# Nanobody mutations at a mixed aromatic and charged site on a GNAT acetyltransferase

This site on a GNAT family acetyltransferase from Pseudomonadota combines aromatic helices with strands bearing lysines, amides and hydrophobic side chains. A binder must cover the nonpolar surface while finding partners for the polar groups it buries. All structures and binding effects here are computational predictions, not measurements.

Target sequence: MVMTKEIECRAARSNDAKDMITVQFKAVQSISKENYPKQVLSAWSPKPNTERIKWWADYINNDNVRCYVATNKKSKVLGVAVYLIAEQCIKSLYVDPKHSRMGIGSRLLQRIERFADRKEADKLNIKASLNSISFYKNMGFQKIKEVKQILSNGSTMEATFMEKAIN

Starting nanobody (VHH): EVQLVESGGGVVQPGGSLRLSCAASGFFFEDEVDYWYRQAAGIERELIATIYFDGTTKYVDSVKGRFTISRDNSENTMYLQMNSLRAEDTGLYYCARQTNIVIHRDYWGQGTLVTVSS

Folding the sequences together gives this model.
């Protein structure tokens, strides 16, 4: 329980962009090859570069996008969540692999749920990666359908479309 | 290999109708949730209609009752029937499929222009 008092969830700012994409990269690259082969992980989250950092900084400011970060007391970003308002969709949620199992993901998701409720969303949806299905089930999401996502390099990424009612 | 191609845009008078088409290759519409968006000049892209796996649909208030999203799985084509068109419906219309990856312009068509002129 000590971790909850040391972790703060807040809205992301443009100057968080480098840290946010770094957390995404580390989280994706830590995924077991039994879940996804390296070519899928590489297309999912290429190495960060200046252009991708700038793209993220601009993306954070999009009116349809709500991003949250989880930070420690030294303002280090340990978790990232991206919510698409009109789509009522959790686009992405990542936790620094060295800080997994500390409730960071749950706190980010709860922050999104409160925001979505204030925006009068009736349901949240996500295309959960194979390694994240248990997390979302434990958070009250239900499996709806298995889906396949075609990545920029042509490879196929299996995922599961999941939903949770907000009421 | 993934392509989305919109068609059916054009110039119409207020109160008129148009039917937009979105042909897909590389995936099937019935497998996922798919969307129609529109973008007027100088404005951010707006989600206007959603169609789900089971054929249920959702619309933003500004088009509800006037627009109908549908699909024909045998043709692998999604449609947007637009009735009672207004000047404010003018814009570039896109079909799209979103992923859980933050990728710029992933799975978007080129758009088809709708102009509602008095």
């Amino acid at each position: 329980m000590v971790m909850t008092k040391e972790i703060e969830c807040r809205a992301a700012r443009s100057n968080d962009a480098k840290d946010m994409i770094t957390v995404q990269f580390k989280a994706v690259q830590s995924i077991s090859k039994e879940n996804y082969p390296k070519q899928v992980l590489s297309a999912w989250s290429p190495k960060p570069n200046t252009e991708r950092i700038k793209w993220w900084a601009d993306y954070i400011n999009n009116d349809n996008v709500r991003c949250y970060v989880a930070t420690n007391k030294k303002s280090k970003v340990l978790g990232v969540a991206v919510y698409l308002i009109a789509e009522q969709c959790i686009k992405s949620l990542y936790v620094d692999p060295k800080h997994s199992r500390m409730g960071i993901g749950s706190r980010l998701l709860q922050r999104i749920e409160r925001f979505a409720d204030r925006k009068e969303a009736d349901k949240l949806n996500i295309k959960a990666s194979l390694n994240s299905i248990s997390f979302y089930k434990n958070m009250g999401f239900q499996k709806i359908k298995e889906v396949k996502q075609i990545l920029s390099n042509g490879s196929t990424m299996e995922a599961t479309f999941m939903e949770k009612a907000i009421n | 290999e993934v392509q989305l191609v919109e068609s059916g845009g054009g110039v119409v008078q207020p109160g008129g109708s148009l039917r937009l088409s979105c042909a897909a290759s590389g995936f099937f519409f019935e497998d996922e949730v798919d969307y129609w968006y529109r973008q007027a000049a100088g404005i951010e892209r707006e989600l206007i209609a959603t169609i789900y796996f089971d054929g249920t649909t959702k619309y933003v208030d500004s088009v509800k009752g006037r627009f109908t999203i549908s699909r024909d799985n045998s043709e692998n084509t999604m449609y947007l029937q637009m009735n009672s068109l207004r000047a404010e419906d003018t814009g570039l219309y896109y079909c799209a499929r979103q992923t859980n990856i933050v990728i710029h312009r992933d799975y978007w068509g080129q758009g088809t222009l709708v102009t509602v002129s008095s």

Numbering is sequential along each chain rather than by an antibody scheme. Residues belong to the nanobody unless marked as the target's. Each round mutates the best design so far and is compared with it.

## Round 1: I101G+V102I

I101G+V102I is predicted to be very harmful. In the starting CDR3, I101 rests on target W44, and V102 sits against target W55, W56 and Y59. The variant cannot be placed reliably. Glycine removes a hydrophobic side chain and may loosen the loop, while isoleucine may crowd the aromatic rings; either could be responsible.

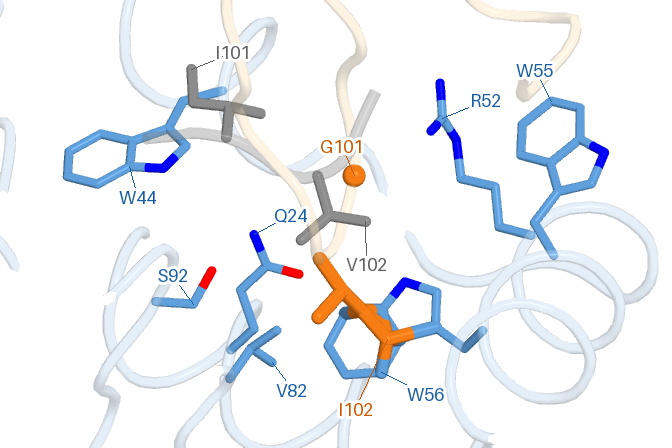
I101G+V102I near target W44, W55 and W56, with old side chains gray, new ones orange and target residues blue. The close-ups each come from a single predicted structure, whose polar contacts are dashed; the text goes by what most predictions agree on, which may be fewer bonds.

## Round 2: N100H

N100H, in CDR3, is predicted to be harmful. Histidine keeps the hydrogen bond to the backbone of target K127 and reaches target W44, but the side-chain bond to target Q149 and the backbone bond to target S92 disappear. The ring probably fits this polar network less well.

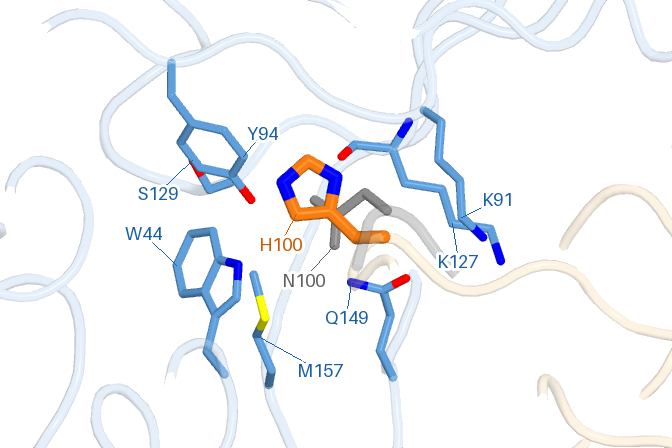
N100H among target W44, K127 and Q149.

## Round 3: Q98R+N100D

For Q98R+N100D, the predicted harm is large. The original CDR3 amides hydrogen-bond to target K91, K127 and Q149, whereas the variant has no dependable binding geometry. Arginine near lysines and a partly buried aspartate are both plausible costs.

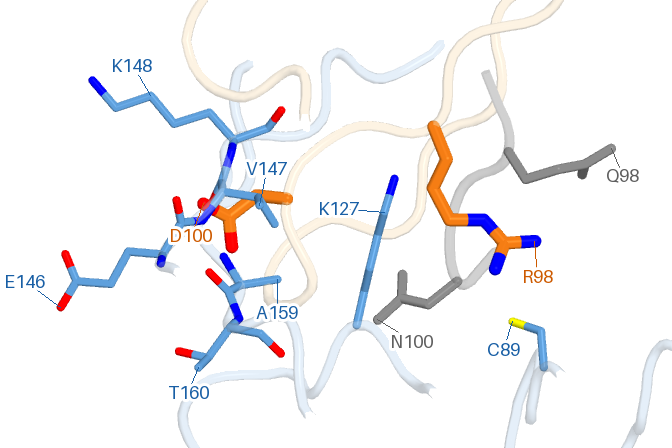
Q98R+N100D laid onto the earlier pose, near target C89, K127 and V147.

## Round 4: I101A+H104M

I101A+H104M is predicted to be harmless but brings no gain, so it is not kept. Alanine still touches target W44, and methionine replaces histidine against target W55. Elsewhere in CDR3, I103 gains packing on target W55, perhaps offsetting the lost contacts of N100 with target S92 and V102 with target Y59.

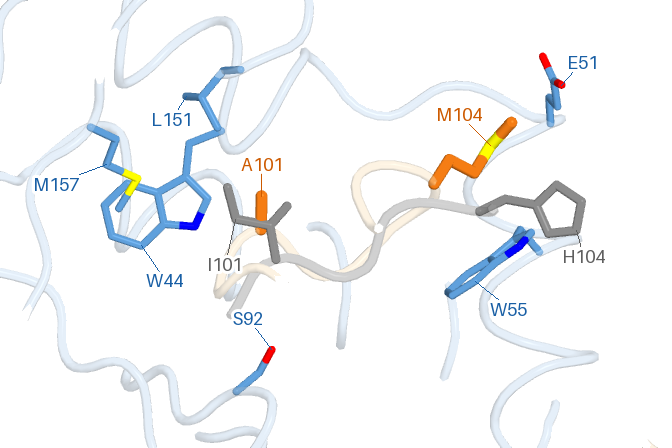
I101A+H104M beside target W44 and W55.

## Round 5: I103Y

I103Y is predicted to be helpful and is carried forward. Isoleucine at this CDR3 position only grazes target W55, while tyrosine lies against target R52 and W55. Its broad ring probably suits the flat guanidinium and indole groups. T99 also gains packing on target Q149, and framework E44 stops pressing on the like-charged target D63.

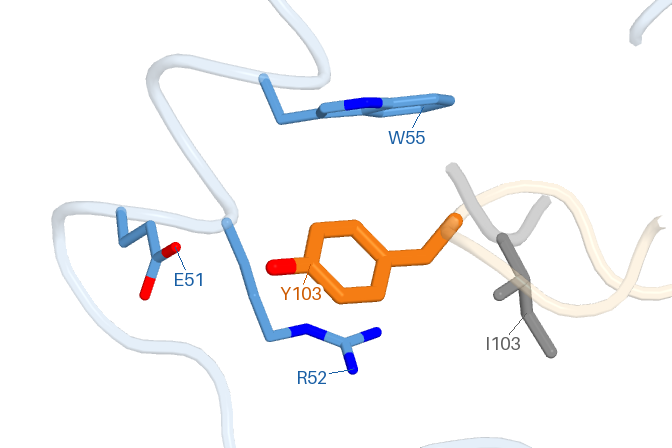
I103Y with target E51, R52 and W55.

## Round 6: N100T+D106G

Together, N100T+D106G are predicted to be helpful, and both join I103Y in the best design so far. Threonine retains hydrogen bonds to target Q149 and the backbone of target K127, and now packs against target W44 and M157. Its hydroxyl and methyl groups appear to match this partly polar, partly hydrophobic spot.

Glycine, later in CDR3, gives up the salt bridge from D106 to target K91. Q98 trades hydrogen bonds with target E87 and K91 for a bond to target N125 and packing on target F161, while T99 now hydrogen-bonds to target Q149. This round alone cannot divide the credit.

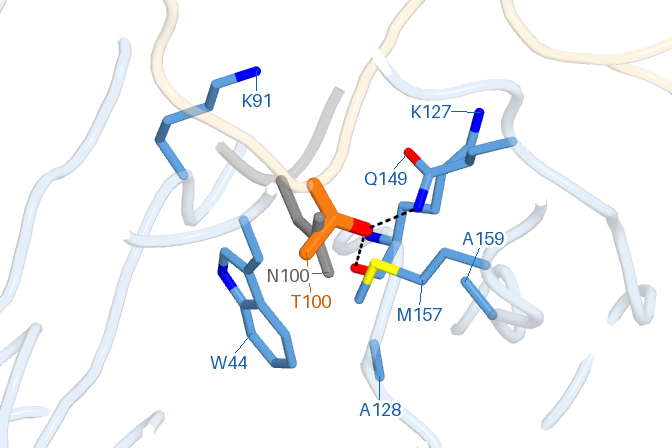
N100T among target W44, K127, Q149 and M157.

## Round 7: E32D+T100N

E32D+T100N is predicted to be strongly harmful. The nanobody shifts to a different pose, in which CDR1 position 32 loses its salt bridge to target K127 and its contact with target V147. Position 100 makes only a backbone hydrogen bond to target K127. Either mutation could drive the shift.

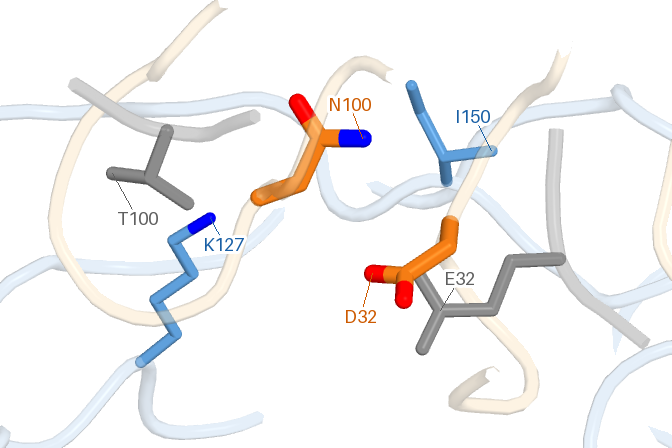
E32D+T100N near target K127 and I150, with the old binder laid onto the new pose.

## Round 8: T100N

On its own, T100N is predicted to be very harmful. No reliable complex emerges, possibly because threonine's packing on target W44 and M157 holds the loop in place. Asparagine supported a pose while D106 was present, so the need for threonine appears to depend on the rest of CDR3.

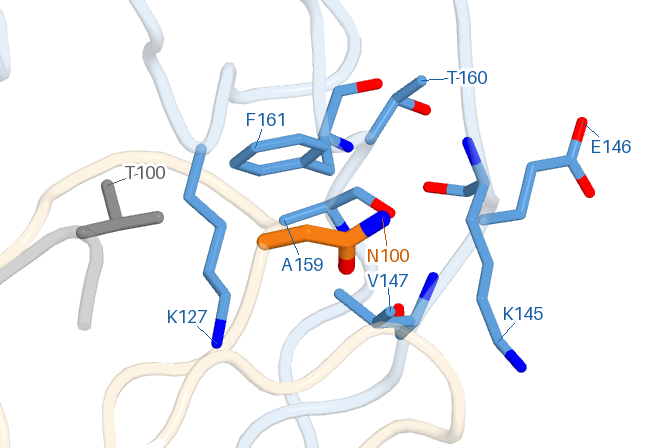
T100N laid onto the earlier pose, near target K127, V147 and A159.

## Round 9: T57A+T100N

Severe harm is predicted for T57A+T100N, and the variant's placement is uncertain. T57, in CDR2, has no lasting target contact to lose. The loss of T100 is enough to account for the result, as round 8 indicates.

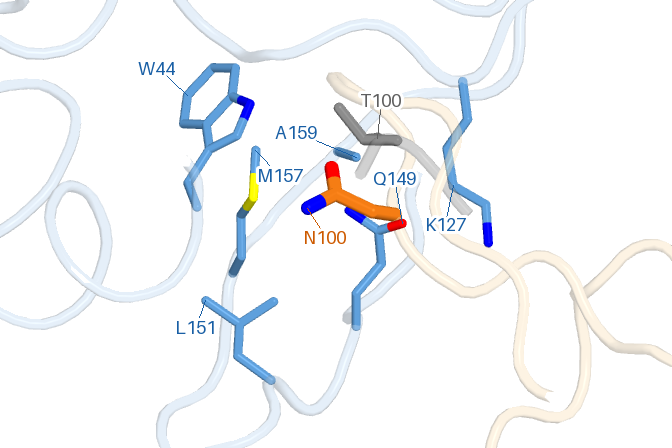
T100N from this pair, overlaid on the earlier pose beside target W44, Q149 and M157.

## Round 10: Y35D+T100I

Y35D+T100I is predicted to be highly harmful, leaving the binding mode unresolved. Y35 in CDR1 lies against target E87, which could repel an aspartate. Isoleucine keeps threonine's branching but lacks its hydrogen-bonding hydroxyl. The two effects are not separated.

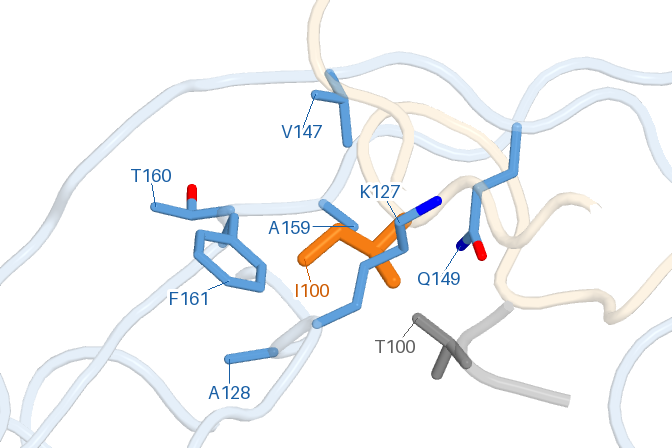
T100I overlaid on the earlier pose, near target K127, Q149 and A159.

## Round 11: T99Y+T100Q

The prediction for T99Y+T100Q is again very harmful. Both threonines hydrogen-bond to target Q149, and their replacements yield no trustworthy arrangement. Larger side chains may not fit where CDR3 runs so close to the target's strands.

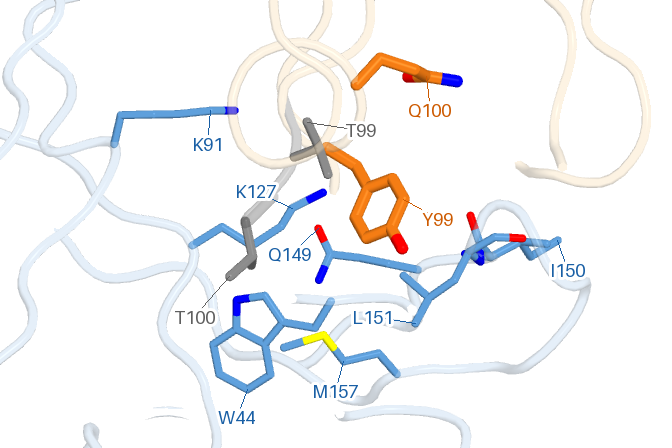
T99Y+T100Q laid onto the earlier pose, among target W44, K91 and Q149.

## Round 12: F53Y+T100D

F53Y+T100D is predicted to be severely harmful, with no credible pose. F53 in CDR2 contacts target I144, K145 and F161, a largely nonpolar surface where an added hydroxyl may be awkward. Aspartate would put a charge where T100 meets target W44 and M157. Either change could contribute.

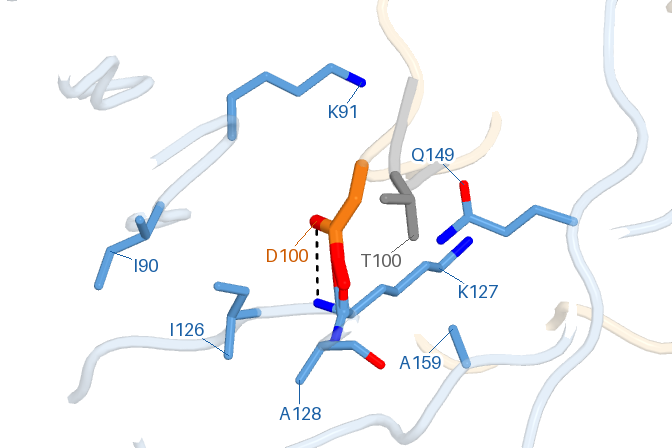
T100D near target K91, K127 and Q149.

## Round 13: E32D

E32D alone is predicted to be very harmful. Glutamate pairs with target K127 and lies along target V147, but the variant does not settle convincingly on the site. Aspartate has the same charge and one less methylene, which suggests that reach matters.

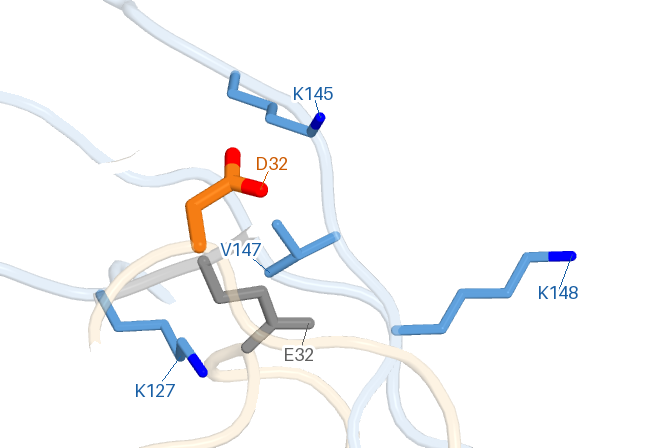
E32D overlaid on the earlier pose, beside target K127 and V147.

## Round 14: E32R+Y52S

With E32R+Y52S, the predicted effect is strongly harmful, and the new contacts cannot be assigned. Arginine would replace the salt bridge to target K127 with repulsion. Y52 in CDR2 makes no persistent target contact, though a structural role remains possible.

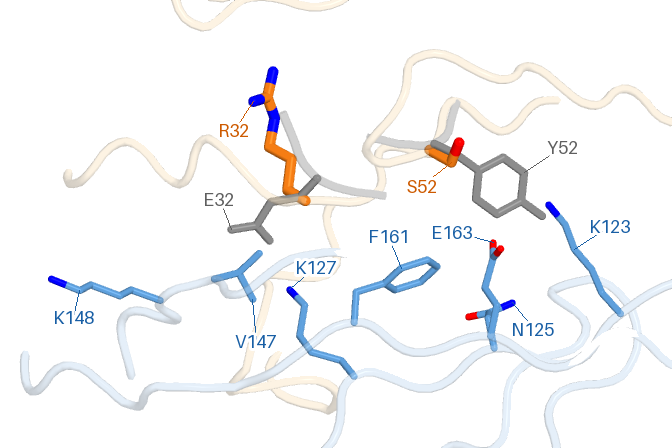
E32R+Y52S laid onto the earlier pose, near target K127, V147 and F161.

## Round 15: T57A

T57A is predicted to be harmless, with no advantage, and is not retained. Neither side chain steadily touches the target. A salt bridge appears between D31 and target K145 without improving the outcome. This supports T100N as the source of harm in round 9.

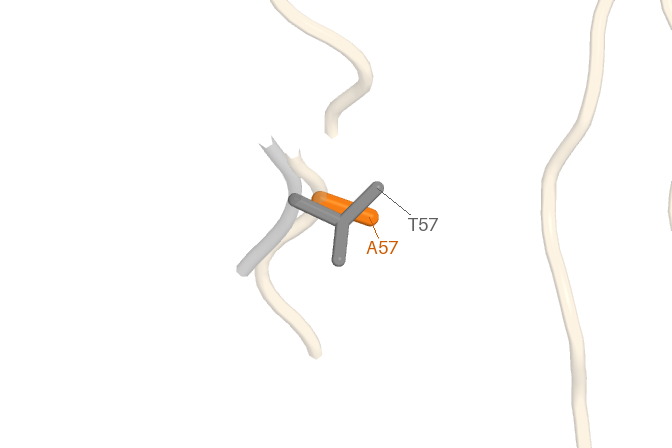
T57A, with no target residue close enough to draw.

## Round 16: F29H

F29H, in CDR1, is predicted to be highly harmful. F29 has no stable target contact, yet the variant cannot be positioned with confidence. The contacts do not explain this; phenylalanine may support the loop's shape.

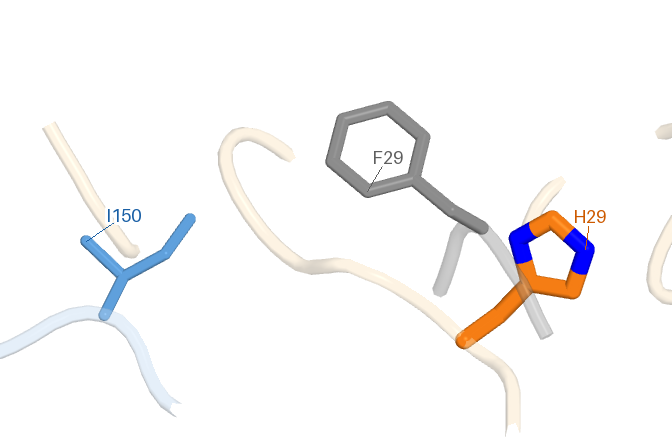
F29H overlaid on the earlier pose, near target I150.

## Round 17: Q98R+I101P

A large harmful effect is predicted for Q98R+I101P, with no well-defined complex. Q98 hydrogen-bonds to target N125 and packs against target K127 and F161, where arginine may meet repulsion. I101 contacts target W44 and L151 and makes a backbone hydrogen bond to target K91, which proline could disrupt.

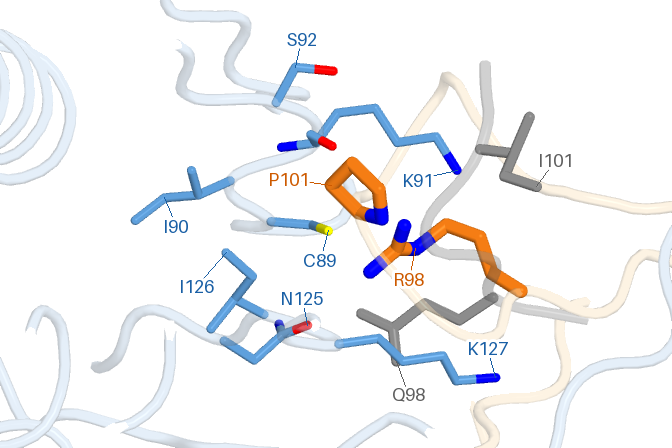
Q98R+I101P laid onto the earlier pose, beside target K91, N125 and K127.

## The resulting design and the site's preferences

The best design overall comes from round 6 and carries N100T+I103Y+D106G. It is predicted to be far better than the start, although its modelled interface is only moderately confident.

Final sequence: EVQLVESGGGVVQPGGSLRLSCAASGFFFEDEVDYWYRQAAGIERELIATIYFDGTTKYVDSVKGRFTISRDNSENTMYLQMNSLRAEDTGLYYCARQTTIVYHRGYWGQGTLVTVSS

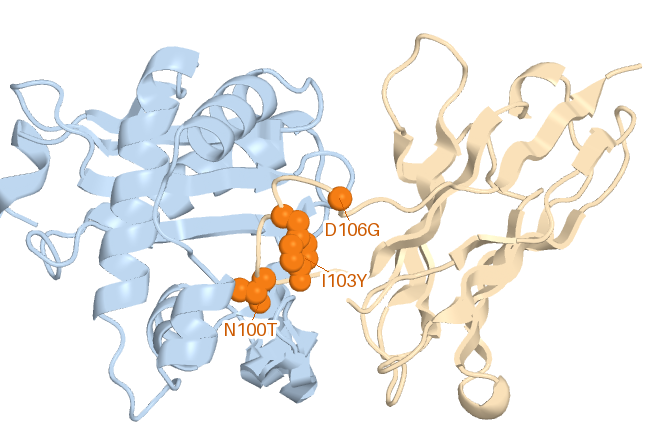
The final complex, with the target pale blue, the nanobody pale orange and side chains that differ from the start as orange spheres.

The predictions favor a CDR3 that hydrogen-bonds along the target's strands and presents hydrophobic groups to its helices. That means neutral polar residues at 98 and 99, a compact threonine at 100, and nonpolar side chains at 101 and 102 facing target W44, W55, W56 and Y59. Tyrosine is favored over isoleucine at 103, although its packing is not among the final model's steady contacts.

Outside CDR3, the predictions favor glutamate at 32 to reach target K127, and phenylalanine over histidine at 29. V33 and F53 cover target F161, while Y35, Y37 and L47 meet target E87, though none is tested alone. Position 57 tolerates alanine.

The clearest changes to avoid are shortening E32 and restoring N100 alongside G106. Evidence mostly from paired mutations also argues against bulk or charge at 100, arginine at 32 or 98, and glycine or proline at 101.